A phenylalanine sat in the middle of this site on bacterial serine acetyltransferase, on a helical surface with tyrosines to one side and a cluster of lysines to the other. A 94-residue minibinder faced it, mainly through its second helix. All structures and binding effects below were computed, and none was measured experimentally.

Target: MINSYEAYMEYLNADKRALRVGDSFRDKFFHPIWKYQKLLRTLEYYMNCKRGFISKIVLLFLRYKFQKESIKLGFSISPNSCDMGLELGHYGDIIVNGKAKIGKNCTIAGAGILIGEDLKNPNAPTIGNNCYIGPGAKIIGNITIAEGTTIAANAVVIKNIIEPYTTYGGIPAKKISDKSVKQQ

Starting binder: MTVVDVLILIFKEIVKSKSEEDYAEPIEPLKHVLSVMEDDYEEEEDEDFDEEADKEFFEKALNIFEDYKKTGDIEKLKEQVKKLFKKANIDFDD

A model of the two together, with the target as the first chain:
Amino acid sequence: MINSYEAYMEYLNADKRALRVGDSFRDKFFHPIWKYQKLLRTLEYYMNCKRGFISKIVLLFLRYKFQKESIKLGFSISPNSCDMGLELGHYGDIIVNGKAKIGKNCTIAGAGILIGEDLKNPNAPTIGNNCYIGPGAKIIGNITIAEGTTIAANAVVIKNIIEPYTTYGGIPAKKISDKSVKQQ
Amino acid sequence: MTVVDVLILIFKEIVKSKSEEDYAEPIEPLKHVLSVMEDDYEEEEDEDFDEEADKEFFEKALNIFEDYKKTGDIEKLKEQVKKLFKKANIDFDD
Repeated sequence: MINSYEAYMEYLNADKRALRVGDSFRDKFFHPIWKYQKLLRTLEYYMNCKRGFISKIVLLFLRYKFQKESIKLGFSISPNSCDMGLELGHYGDIIVNGKAKIGKNCTIAGAGILIGEDLKNPNAPTIGNNCYIGPGAKIIGNITIAEGTTIAANAVVIKNIIEPYTTYGGIPAKKISDKSVKQQ
Repeated sequence: MTVVDVLILIFKEIVKSKSEEDYAEPIEPLKHVLSVMEDDYEEEEDEDFDEEADKEFFEKALNIFEDYKKTGDIEKLKEQVKKLFKKANIDFDD
């Protein structure tokens, strides 16, 4: 959680590295994912840390801009759900329930991803650090995903994943490898 | 409330400030609002700017802040803001 100016800068730098943003003019002004993640982290900073009349006005402005950018890119991601080093891999529908917690250095690789509640289990997933979530994956329910897990494309994960640094795939998802695309 | 209205409010607080401690609070919001507007402007997605006058105001505001980043001269920033408001017919008492 961004709880200080120093944490805010740390989150920005971690996200910038995760997205591999360079210093080119193109990366400065034509990187829609980086634009979105800067706005996400700035909104989190104002929500968590800033007080006062001017800061409340700026917060309303940031919420408006964040909503517009979210709709434009197809993202439904609540502030304070994703830890630092987030890589949103592509625009397109990425839906992360506001009760979900996503650890550090996670990749949400592409479109068609849902991280959400089950009707019978009103809470959302807790995802460990250093996970890779493949395009089209569904991760549903009050479940825990161990650090370093790779979720293969189009996998449907409805049970806890306890063993770190493995790969799960299929419908319903089962372990398919003792290896992960993420390194320990 | 327009994006330019937010900038005007922040600038009014900067001009009203009387000590260096007072300056620090409104400067950070100015930075963040300008950064968000700059990202939109450079993408040439003009739908967030209501009028050409708003773009001109933003460009001048950005130049004032860029100069402040280089010099750290808050009194010069205040003078430049007062000139900008005078040219734009903006009253500090509103």

Each mutant was made from the best design so far, called the parent, and compared with it.

## D39Y+E43R

Binder Asp39 lay against target Lys35 and formed a salt bridge with Lys38, while binder Glu43 paired with target Lys35 and Lys72. The double substitution was predicted to impair binding, and the parent stayed. The mutant had no reliable pose. Removing two acids and adding a positive charge beside lysines probably spoiled the charge match, though the two effects could not be separated.

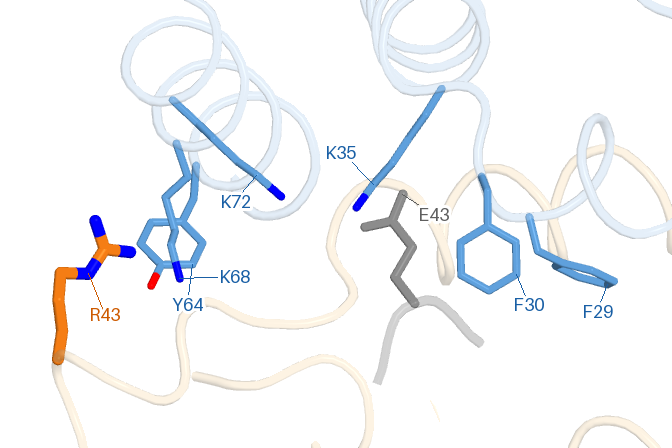
E43R overlaid on the parent's pose near target Lys35 and Lys72, with the old side chain gray, the new one orange and target residues blue. Only one of the repeated predictions is pictured each time, with dashes for its possible hydrogen bonds; only those that persist from model to model count as bonds in the text.

## E45D

Glu45, in a binder loop, formed a salt bridge with target Lys72. With aspartate there, the modelled interface improved, and this mutant became the parent. Asp45 made the same bridge, so the contacts did not explain the gain.

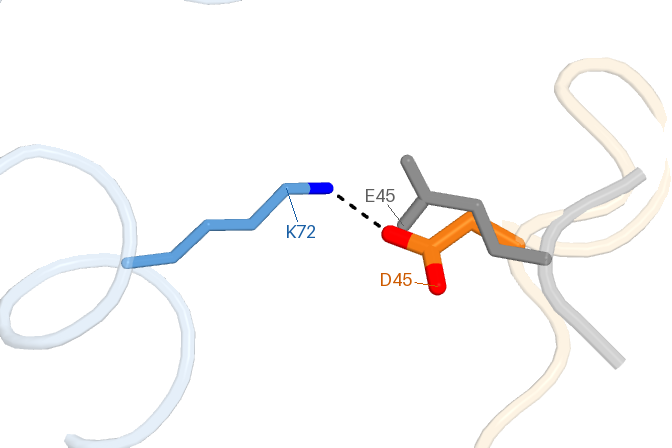
E45D beside target Lys72.

## V36W+D45Y

Binder Val36 nestled among target Leu39, Phe61 and Lys65, and binder Asp45 paired with target Lys72. The modelled interface deteriorated sharply, so both substitutions were dropped. No dependable pose emerged. Tryptophan may have been too large for the valine's space, and tyrosine lacked the charge for a salt bridge.

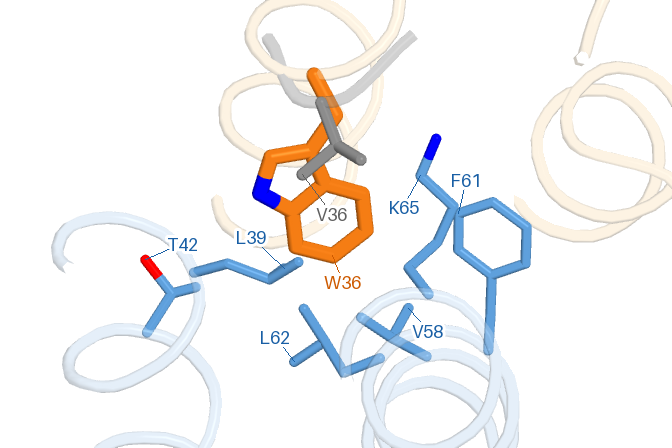
V36W among target Leu39, Phe61 and Lys65.

## E28D

Binder Glu28 rested on target Tyr45, hydrogen-bonded to it and formed a salt bridge with target Lys50. Shortening it was predicted to impair binding, and glutamate was retained. The mutant could not be placed with confidence. Since the charge was unchanged, the likely problem was reach: aspartate, one methylene shorter, may not have served both partners.

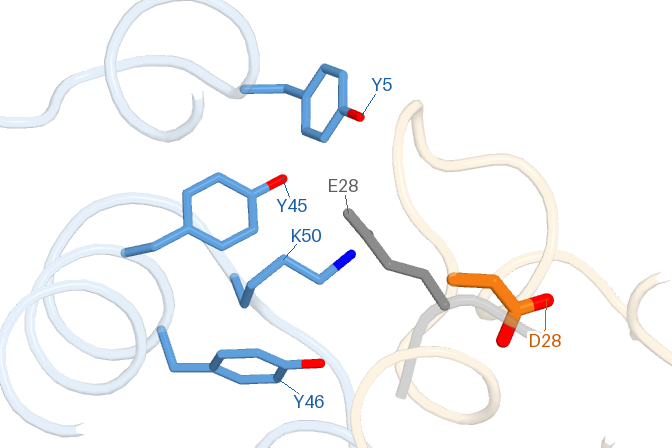
E28D near target Tyr45 and Lys50.

## H32F

Binder His32 sat against target Thr42, Tyr45 and Tyr46, with a hydrogen bond to Tyr46. The modelled interface deteriorated with phenylalanine, which was discarded. The pose was uncertain, but a slightly larger ring with no hydrogen-bonding atoms plausibly suited this hydroxyl-rich spot less well.

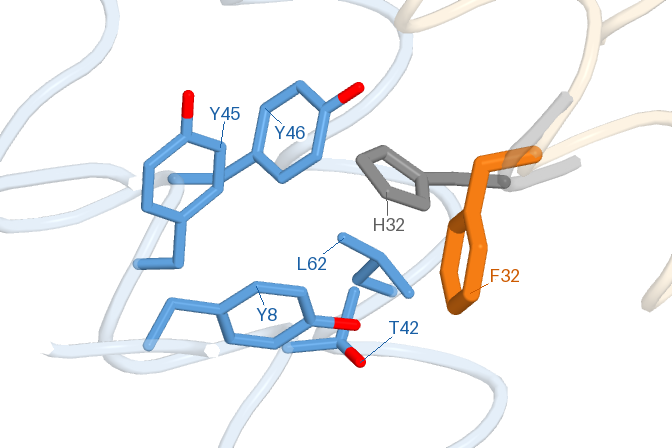
H32F beside target Thr42, Tyr45 and Tyr46.

## E25D+D40Q

Binder Glu25 only grazed target Arg51. Binder Asp40 bridged target Lys35 and Lys65, though it also lay near the like charge of Glu69. Together the substitutions were predicted to impair binding severely, and neither was kept. No trustworthy pose was found. Losing two salt bridges at position 40 may have outweighed any relief from repulsion, but that substitution was not isolated.

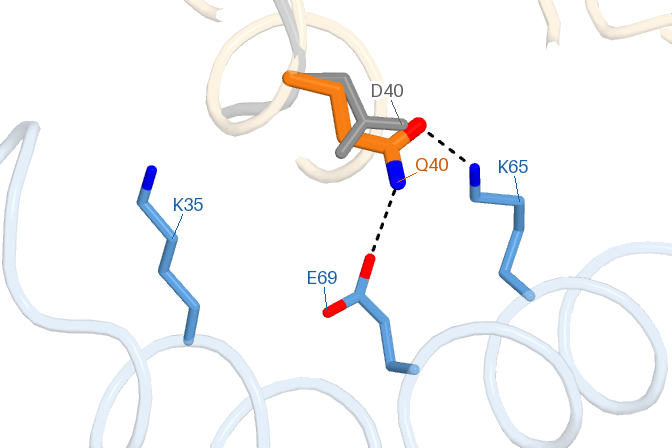
D40Q among target Lys35, Lys65 and Glu69.

## M37F+E47T

Binder Met37 brushed target Phe61, and Glu47 in the binder's loop paired with target Lys68. The modelled interface deteriorated greatly, leaving the parent in place. Without a credible pose, the cause remained open. Threonine could not replace the salt bridge, and a rigid ring may have fitted badly where flexible methionine had been.

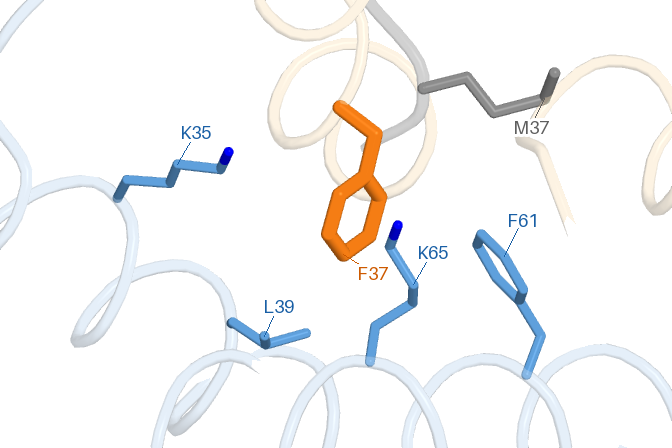
M37F near target Phe61 and Lys65.

## H32M

This mutant returned to binder His32, which touched target Thr42, Tyr45 and Tyr46. Methionine was predicted to impair binding, so histidine stayed. Met32 still met Thr42 and Tyr46 but lost the Tyr45 contact and the hydrogen bond. Elsewhere, binder Met37 settled against target Phe61, and binder Asp45 lost its bridge to target Lys72. Taken with H32F, this suggested that nonpolar packing alone could not replace histidine's polar ring.

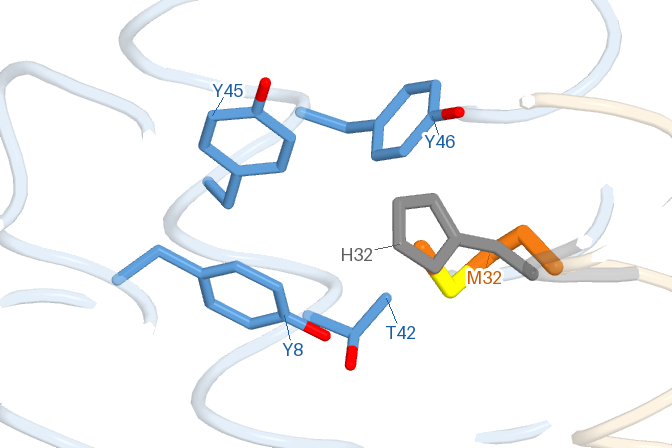
H32M beside target Thr42, Tyr45 and Tyr46.

## A88F

Ala88, in the binder's fourth helix, had no consistent contact with the target. The modelled interface was essentially unchanged, and the substitution was not adopted. Phe88 made no lasting contact either, presumably because it was too far from the site.

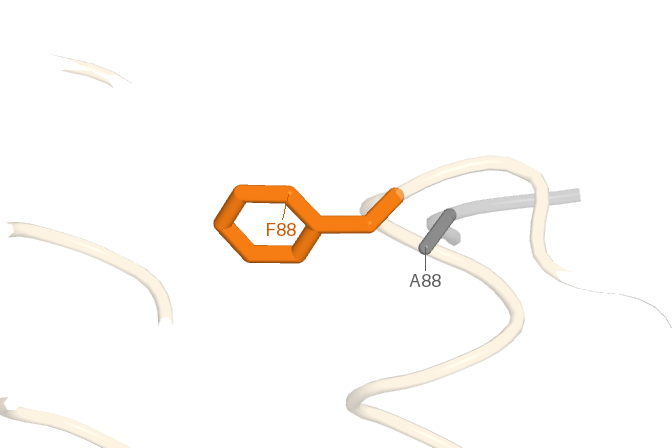
A88F, with no target residue close enough to draw.

## E42M

Binder Glu42 leaned on target Phe29. Methionine improved the modelled interface substantially, making this mutant the new parent. Met42 packed against the same ring, and binder Glu38 now touched it too. An aromatic surface probably favored a flexible, nonpolar neighbor over a carboxylate, which is costly to shield from water.

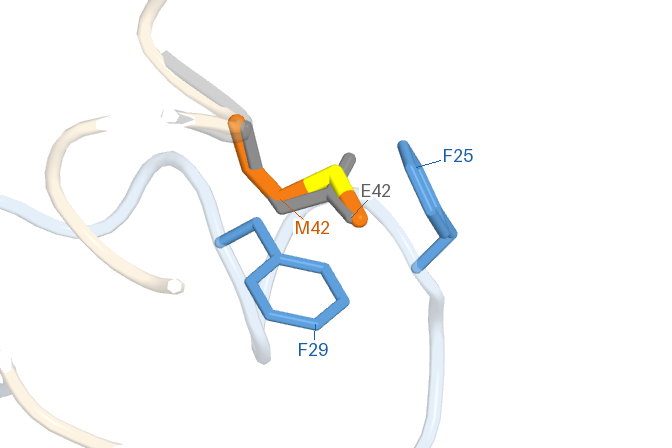
E42M beside target Phe25 and Phe29.

## P29D

Binder Pro29 made contact with target Ile54. Replacing it with aspartate was predicted to improve binding, and the substitution was carried forward. Asp29 hydrogen-bonded to target Tyr46 and Ser55, formed a salt bridge with Lys50, and lay against Tyr46 and Val58.

Binder Glu25 also engaged target Lys50 and Ser55, and binder His32 reached target Tyr8. Packing was lost between binder Val6 and target Ile57, and between binder Glu43 and target Lys35. The gain likely came from satisfying polar groups that proline could not, although removing a proline may also have eased the helix geometry.

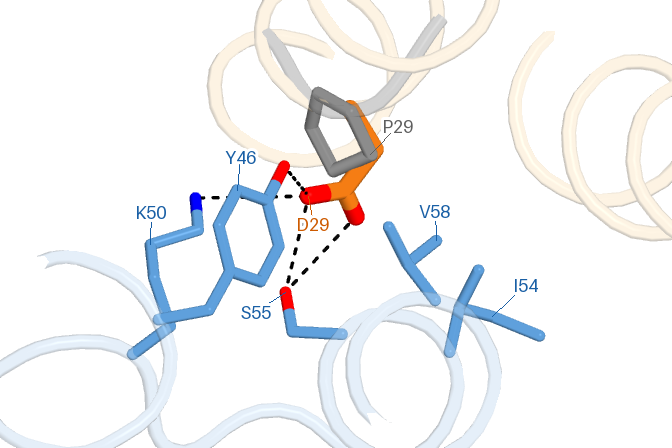
P29D among target Tyr46, Lys50, Ile54, Ser55 and Val58.

## V3A+E38L

Binder Val3 touched target Phe61, and binder Glu38 touched target Phe29. The modelled interface improved, and the double mutant took over as parent. Ala3 and Leu38 kept those same partners. Binder Glu43 gained contacts with target Lys35 and Lys72, while binder Met1 left target Ile57 and binder Met37 left target Phe61 and Lys65. Leucine beside Phe29 echoed the chemistry of E42M, but neither substitution was tried alone, so the credit belonged to the pair.

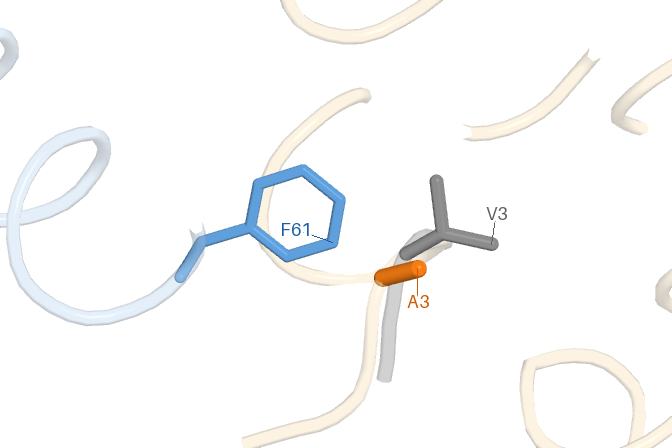
V3A beside target Phe61.

## E25D

In this parent, binder Glu25 lay along target Lys50, formed a salt bridge with it and hydrogen-bonded to target Ser55. Aspartate made little difference to predicted binding, and glutamate remained. Asp25 kept only the salt bridge, suggesting that the other contacts were dispensable. This also pointed toward D40Q as the trouble in E25D+D40Q, though that mutant had a different parent.

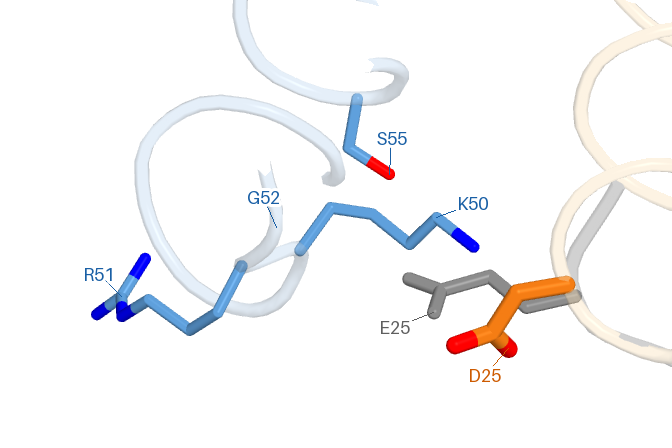
E25D near target Lys50, Arg51 and Ser55.

## E43A

Binder Glu43 rested on target Lys35 and formed salt bridges with both Lys35 and Lys72. The modelled interface held about level with alanine, and the parent was kept. Ala43 had no persistent target contact, so those bridges apparently added little, perhaps because other binder acids lay nearby. Loss of this acid alone therefore seemed an unlikely explanation for D39Y+E43R.

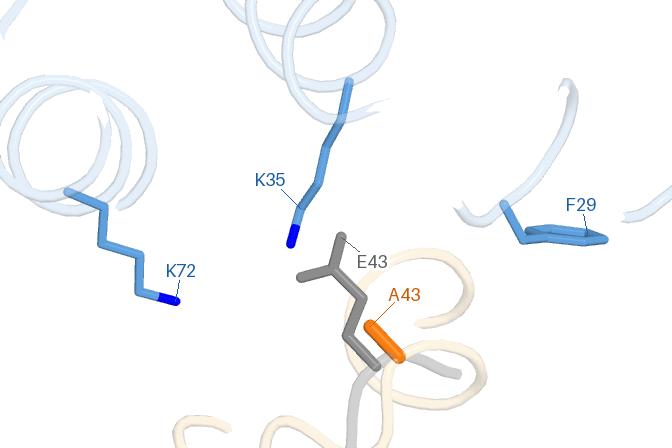
E43A near target Phe29, Lys35 and Lys72.

## L77V

Leu77, in the binder's fourth helix, made no regular contact with the target. Predicted binding hardly moved, and leucine was left in place. Val77 also stayed clear of the interface, which probably explained the indifference.

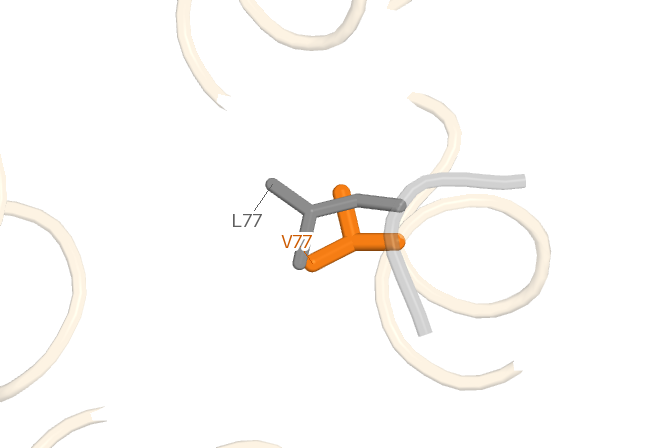
L77V, with no target residue within drawing range.

## The best design and what the target favored

The best design was the V3A+E38L mutant, which also carried E45D, E42M and P29D. Its interface was confidently modelled, and its predicted binding was much better than that of the starting binder.

Final binder: MTAVDVLILIFKEIVKSKSEEDYAEPIEDLKHVLSVMLDDYMEEDDEDFDEEADKEFFEKALNIFEDYKKTGDIEKLKEQVKKLFKKANIDFDD

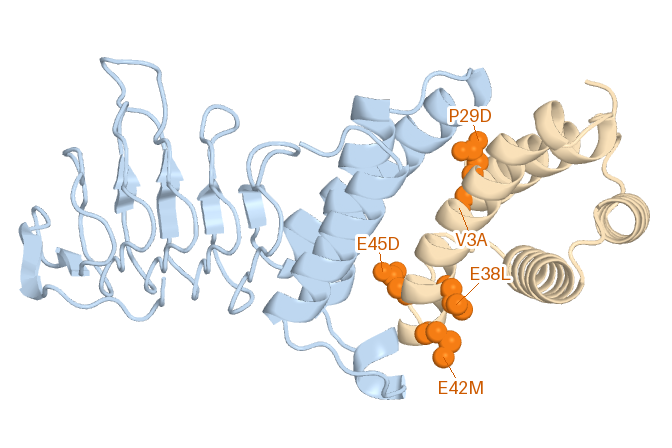
The final complex, with the target pale blue, the binder pale orange and the side chains that differ from the start as orange spheres.

The predictions favored compact nonpolar side chains at the center, where binder Ala3, Val33 and Val36 surrounded target Phe61. Beside target Phe29 they favored nonpolar residues over acids. The clearest case was binder Met42, which also reached target Phe25 in the final model, with Leu38 alongside.

Around target Tyr45, Tyr46, Lys50 and Ser55, the models preferred polar groups of suitable length: glutamate at binder position 28, aspartate at 29 and histidine at 32, with either acid tolerated at 25. In the final model, Asp29 supplied the hydrogen bond to Tyr46, while His32 packed against it.

Facing target Lys35, Lys38, Lys65 and Lys68, the favored design kept acids at binder positions 39, 40, 47 and 48, although none was tested alone. Glu43 was dispensable, and aspartate was preferred at binder position 45 even though its salt bridge was absent from the final model.

The predictions argued against shortening binder Glu28 or making His32 nonpolar. Less certainly, because the evidence came from double mutants, they also argued against large aromatics at binder positions 36 and 37, and against removing several acids or adding positive charge opposite the target's lysines.